The starting design is a 63-residue helical minibinder set against ribosome-binding factor A from Bacteroidota.

Target sequence: MSIAVTCSPMTGSTRQQRVAKLIQKEMSDIFQRDRRGLLDNAFLSIAEVRVSPDLSVAKLYISMMLVKDKQALLAKINDHKKEFRKLLGDKVGKQLRIVPEIVFYVDEVEENAQKLDDIINNLNIPPTE

Starting binder: GPEDEAIYEEYMKEFSKAFGNGRPRLALKILKELLELIGDPELRREVRRLIRFMKKHIAIEEQ

Co-folded model of the target and the binder:
């Protein structure tokens, strides 16, 4: 394998990662300052952002705690995605030539971690604390 | 038990205020104190889940 100056995997992946981290940070602030109640005052965190290779679309994975109907809240959030994109654009418009379209998803990572903890507890493995 | 539920509910009110006011490190501290006060295994499991959530949330906020 030739190591070219372009370093294709790092260059493309680095841009996507940098944009993803920027979006994650700025959208987290937007969620925290949600004065219009678009998020129902729910306990939300943007656990992961995945950006398309052409930087045209960003998928935001939301961790939701203490939410009874996560899919209903997700649908409400996605109904407002243009408003969230506008707020994002106000924050990152000088850093990004094109503000990506945004789409929200539920992050399943915490649910999977809880299932593993439940399995371990049910195996009667002694806690060492 | 009923004592653990009452403690949990009171601490969750303070947690909610701390999180909603943008004080995630205080919110995490509240959960850690709650974990020290309750013995009910199901409540402890829920509080540990909330602690994991808050640690990830703080990491994102401080990047």
């Amino acid at each position: 394998m030739s190591i070219a100056v372009t370093c294709s995997p790092m260059t493309g992946s680095t841009r996507q990662q940098r944009v993803a981290k920027l979006i994650q940070k700025e959208m987290s602030d937007i969620f925290q300052r949600d004065r219009r109640g678009l998020l129902d005052n729910a306990f939300l965190s943007i656990a992961e952002v995945r950006v398309s290779p052409d930087l045209s679309v960003a998928k935001l994975y939301i961790s939701m705690m203490l939410v009874k109907d996560k899919q209903a809240l997700l649908a409400k959030i996605n109904d407002h995605k243009k408003e969230f994109r506008k707020l994002l654009g106000d924050k990152v418009g000088k850093q990004l030539r094109i503000v990506p379209e945004i789409v929200f998803y539920v992050d399943e990572v915490e649910e999977n971690a809880q299932k593993l903890d439940d399995i371990i507890n049910n195996l009667n493995i002694p806690p060492t604390e | 038990g009923p004592e653990d539920e009452a403690i949990y509910e009171e601490y969750m009110k303070e947690f909610s205020k701390a999180f909603g006011n943008g004080r995630p490190r205080l919110a995490l501290k509240i959960l850690k104190e709650l974990l020290e006060l309750i013995g009910d295994p199901e409540l402890r499991r829920e509080v540990r889940r909330l602690i994991r959530f808050m640690k990830k949330h703080i990491a994102i906020e401080e990047q």

The binder's third helix lies across the target's strands, with binder F53 resting on target F43, L44, S45, S63 and M65. Beside it, binder L50 meets target M65 and L66, H57 hydrogen-bonds to target S45, and R45 and R52 reach an acidic target helix. From the first helix, binder F15, S16 and F19 gather around target F43.

All structures and effects on binding here come from computer predictions, not measurements. Each candidate makes substitutions in the binder and is compared with the reference, the best design up to that point.

Q: What does F53M do in the third helix?

A: Predicted affinity is far lower. The phenylalanine covers target F43, L44, S45, S63 and M65, whereas the methionine candidate cannot be placed on the target reliably. Methionine is also hydrophobic, so the broad, rigid ring may be what this surface needs.

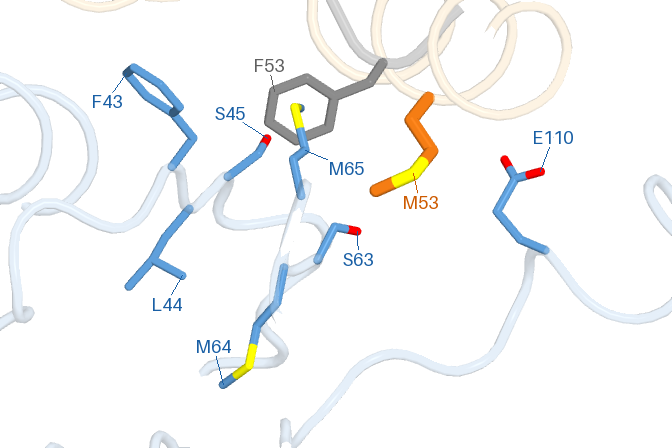
F53M among target F43, S45, S63 and M65, with the old side chain gray, the new one orange and target residues blue. Throughout, dashed lines are the polar contacts of just the one model drawn; a bond that most other predictions lack is treated as absent in the text.

Q: How does I60K fare, near the end of that helix?

A: It is expected to hurt badly. Binder I60 leans against target Q24, and with lysine the binding arrangement becomes uncertain. A positive charge may be unwelcome so near target K25, though that is only an inference.

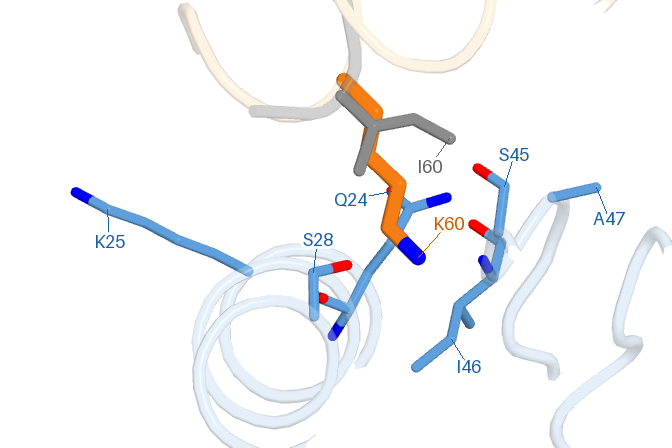
I60K laid onto the reference's pose, near target Q24, K25 and S28.

Q: What about F15L, in the first helix?

A: Computed binding goes up sharply, and this becomes the reference. Leucine touches target F43, just as phenylalanine did. Elsewhere, binder R49 is no longer close to the like charge of target K70, but R45 loses its packing against target Q114 and R52 its salt bridge to target D117. The smaller side chain may let the helices settle better, although the contacts do not account for so large a gain.

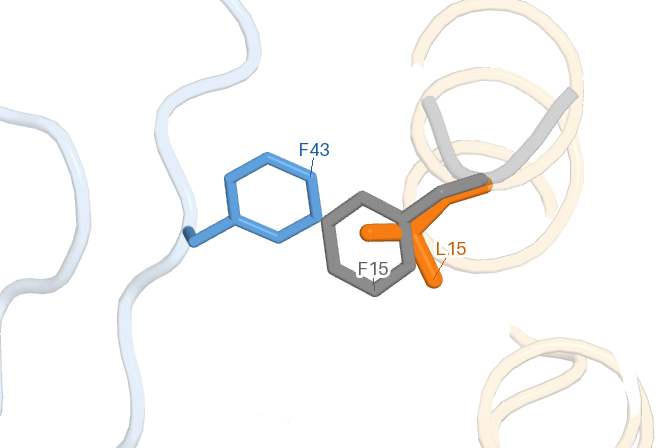
F15L beside target F43.

Q: What happens with H57S, in the third helix?

A: Predicted affinity is much lower. Histidine both rests against target S45 and hydrogen-bonds to it, while serine hardly reaches it. Being polar is apparently not enough when the side chain is this short.

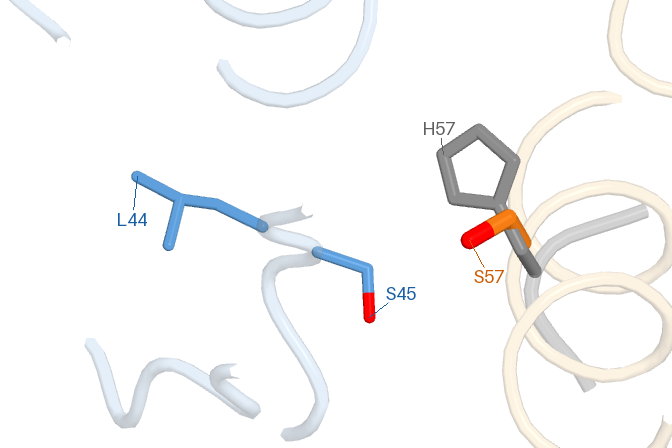
H57S with target L44 and S45.

Q: How does the combination R45K+R52V+F53L compare?

A: Computed binding goes down steeply. In the reference, binder R45 pairs with target D118, R52 engages target E110 and Q114, and F53 covers the strands. The candidate has no dependable placement. Losing the ring is a plausible cause, given F53M, but the three substitutions cannot be judged separately.

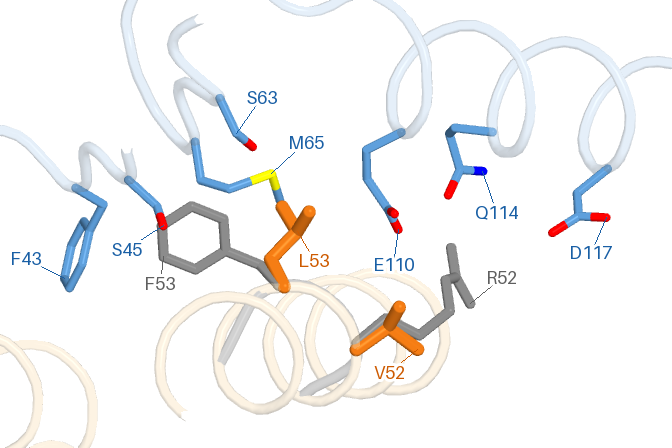
F53L and R52V laid onto the reference's pose, near target F43, M65, E110 and Q114.

Q: And R52K on its own?

A: Predicted affinity is about the same, so the reference stays. Lysine keeps the salt bridge to target E110 and gives up arginine's hydrogen bond to target Q114. That bond seems dispensable, at least while the charge pair survives.

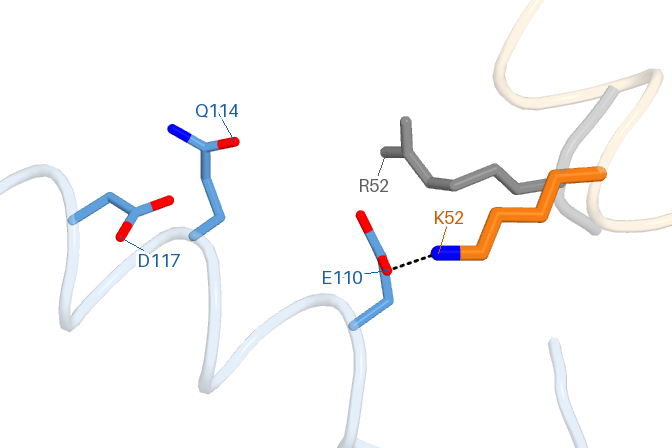
R52K with target E110, Q114 and D117.

Q: What is the effect of L50K, also in the third helix?

A: This substitution is expected to hurt a great deal. Lysine still lies against target M65 and L66, as leucine does, but it brings a charge to two greasy side chains. The likely cost is partly shielding that charge from water, a reminder that touching the same residues does not mean suiting them.

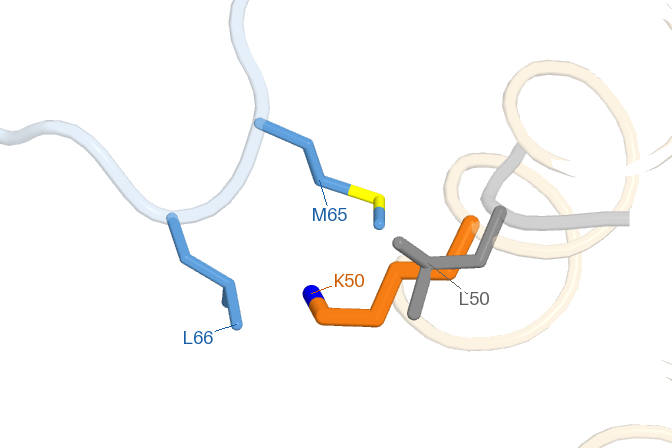
L50K against target M65 and L66.

Q: What does H57A do?

A: Computed binding goes down a long way. Alanine loses the hydrogen bond to target S45 and only grazes that residue, and binder R49 again sits near the positive target K70. Alanine favors helices, so its sharing serine's fate points to the loss of histidine's reach and bonding.

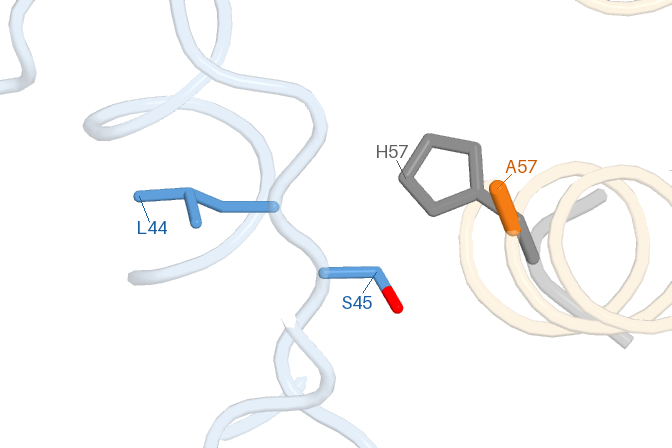
H57A with target L44 and S45.

Q: How does R45L fare, early in the third helix?

A: Predicted affinity hardly moves, and the substitution is not kept. The salt bridge to target D118 gives way to leucine resting on target D117. Meanwhile binder R52 regains its bridge to D117, and binder Q63 meets target K21. These gains may offset the loss, or the original bridge may be worth little.

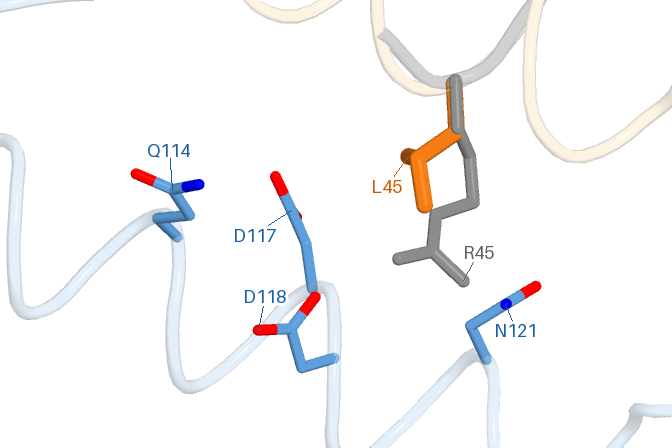
R45L near target Q114, D117, D118 and N121.

Q: What about E61M, at the far end of the same helix?

A: It is expected to help, and it joins F15L in the reference. Glutamate only brushes target S28, whereas methionine settles against both S28 and D29. Replacing an acid near D29 with a neutral, flexible chain plausibly removes repulsion while adding packing. Binder M12, F19 and H57 also gain contacts with target F43, Q32 and S28 respectively, though binder G20 loses its backbone hydrogen bond to Q32.

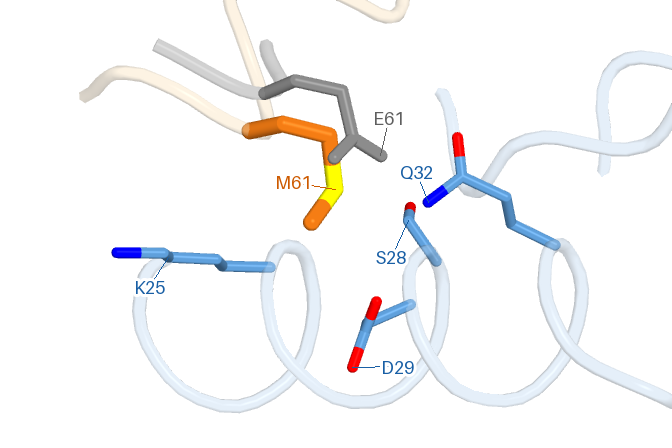
E61M with target K25, S28, D29 and Q32.

Q: What comes of G20H+N21G+P24S, around the turn between the first two helices?

A: Predicted affinity is higher, and all three enter the reference. Where glycine made only glancing contact, binder H20 lies against target N41 and hydrogen-bonds to the backbone of target A42. Binder G21 keeps the backbone bond to target R33, and S24 makes a hydrogen bond to target Q32 that proline's side chain cannot. Binder F19 also regains its backbone bond to Q32, and M61 reaches target K25. The new polar contacts offer a reasonable explanation, but no single substitution can take the credit.

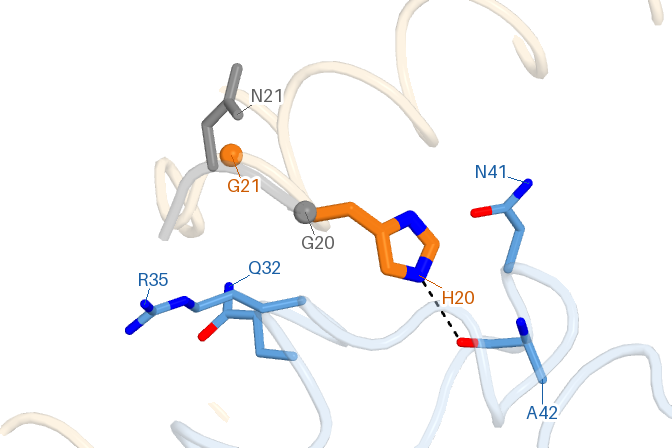
G20H and N21G near target Q32, R35, N41 and A42.

Q: What does R23E do, in the loop at that turn?

A: Computed binding is essentially unchanged, and the reference stands. Both side chains merely skim target Q32, which probably explains why reversing the charge matters so little. A hydrogen bond from binder Q63 to target Q24 appears, without evident benefit.

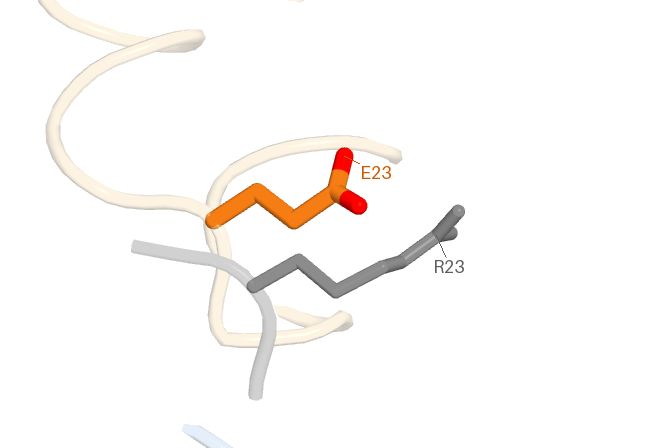
R23E, with no target residue near enough to be drawn.

Q: How does R49M compare, back in the third helix?

A: It is expected neither to help nor to hurt, and is not adopted. In the current reference, binder R49 lies along target M65 and Q114, forms a salt bridge with E110 and hydrogen-bonds to Q114. Methionine keeps only the packing. Binder R52 takes up a hydrogen bond to Q114 and R45 rests against target D118, so neighbors may be compensating.

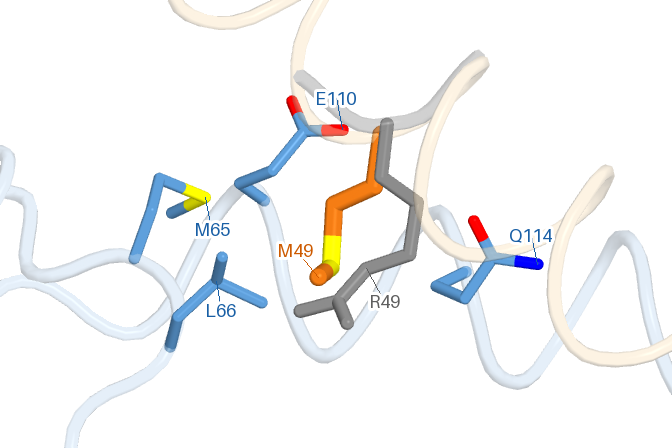
R49M with target M65, L66, E110 and Q114.

Q: What is the result of R52E+F53T+K56I?

A: Predicted affinity is far lower. Binder R52 and K56 both form salt bridges with target E110, and neither replacement holds a lasting contact. Threonine retains only target M65 from the phenylalanine's wide footprint. The binder also loses the contacts of M12 with target F43, H20 with A42 and E46 with L66. Removing the ring and turning a positive patch negative beside E110 could both contribute, in unknown shares.

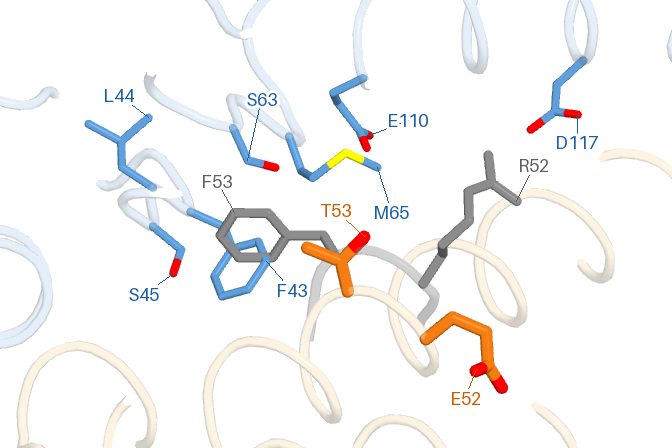
F53T and R52E near target F43, S45, M65 and E110.

Q: What about R23L, in the loop?

A: Computed binding stays level, so the reference keeps its arginine. Leucine is as marginal to target Q32 as arginine is, leaving a hydrophobic side chain little to cover. Binder M12 loses touch with target F43 at no apparent cost.

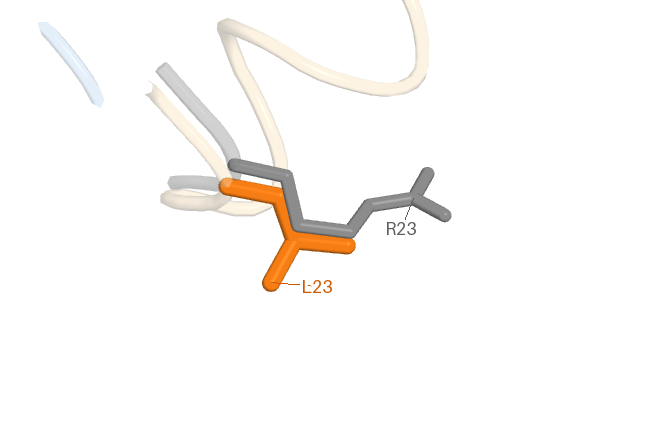
R23L, with no target residue in drawing range.

Q: How do R23E+V47T+R49M behave together?

A: Predicted affinity is again similar, and none is carried forward. Binder position 23 stays at the fringe of target Q32, and neither valine nor threonine at 47 holds a contact with the target. M49 still lies along target M65 and Q114 without arginine's polar bonds. This agrees with the neutral results for R23E and R49M alone.

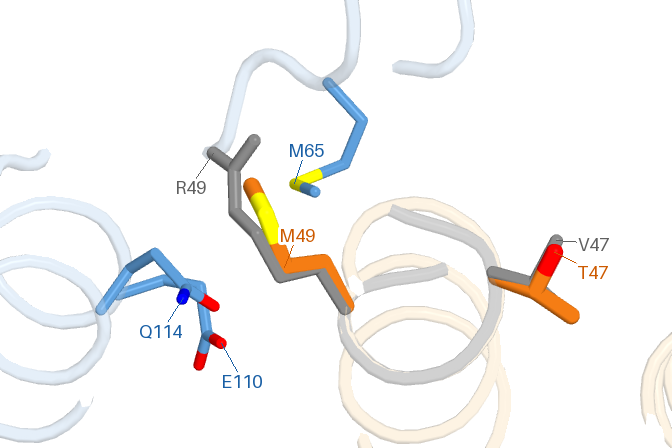
R49M and V47T, with target M65, E110 and Q114.

Q: What does F19W do in the first helix?

A: Computed binding shows no real change, and phenylalanine stays. Tryptophan preserves the packing against target Q32 and F43 and the backbone bond to Q32. Binder M12 shifts from target F43 to L66, while H20 loses its bond to target A42 and E46 its contact with L66. The larger ring seems to be accommodated without adding anything overall.

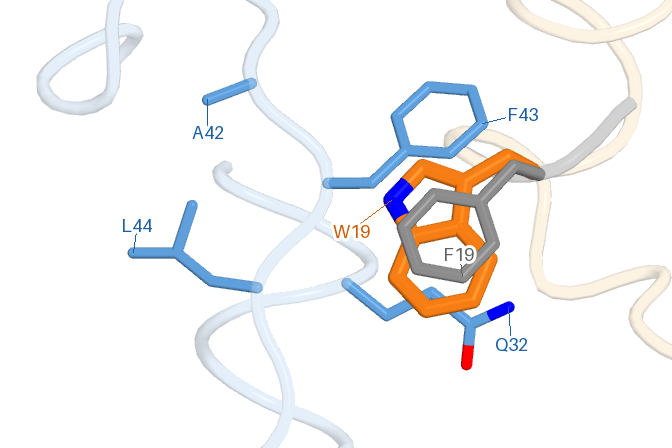
F19W with target Q32, A42, F43 and L44.

Q: And R23H?

A: Predicted affinity holds steady, leaving the reference as it is. Histidine, like arginine, scarcely meets target Q32. With acidic, hydrophobic and now aromatic replacements all tolerated, this loop position appears to contribute little to the interface.

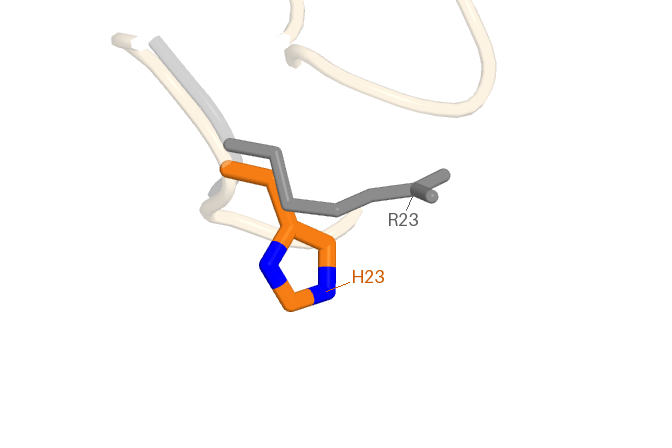
R23H, with no target residue close enough to show.

The best design overall carries F15L+G20H+N21G+P24S+E61M. Its interface is modelled with confidence, and its predicted affinity is far higher than that of the starting design.

Final binder: GPEDEAIYEEYMKELSKAFHGGRSRLALKILKELLELIGDPELRREVRRLIRFMKKHIAIMEQ

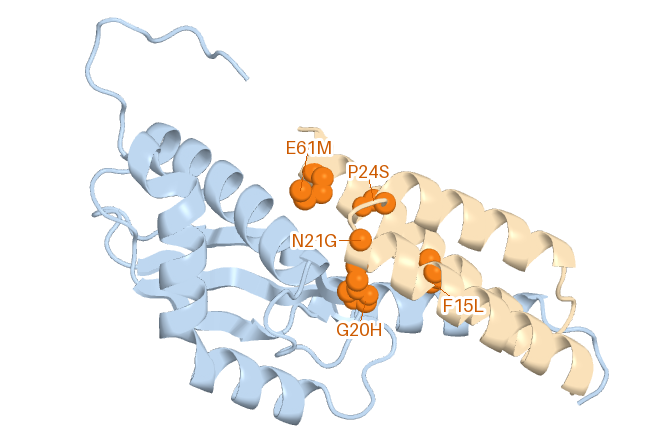
The final complex, with the target pale blue, the binder pale orange and side chains that differ from the start as orange spheres.

For this target, the predictions favor a hydrophobic center supplied by the binder's third helix: phenylalanine at 53 over target F43, S45 and M65, and leucine at 50 against target M65 and L66. Histidine at binder 57 has the reach to hydrogen-bond with target S45 and, in the final design, Q32. Further along, uncharged side chains are favored, with isoleucine at 60 against target Q24 and methionine at 61 against target K25, S28 and D29.

In the binder's first helix, the predictions prefer leucine to phenylalanine at 15, beside target F43, and accept either phenylalanine or tryptophan at 19. Binder H20, G21 and S24 are favored as a group, making hydrogen bonds to target A42, R33 and Q32.

Positive residues at binder 49, 52 and 56 complement target E110, although 49 can be methionine and 52 can be lysine with little change in computed binding. Binder 45 accepts leucine, and 23 accepts every replacement tried. The changes to avoid are giving up the ring at 53, shrinking 57, placing lysine at 50 or 60, and probably stripping the positive charges from 52 and 56 together, though that is tested only alongside the loss of F53.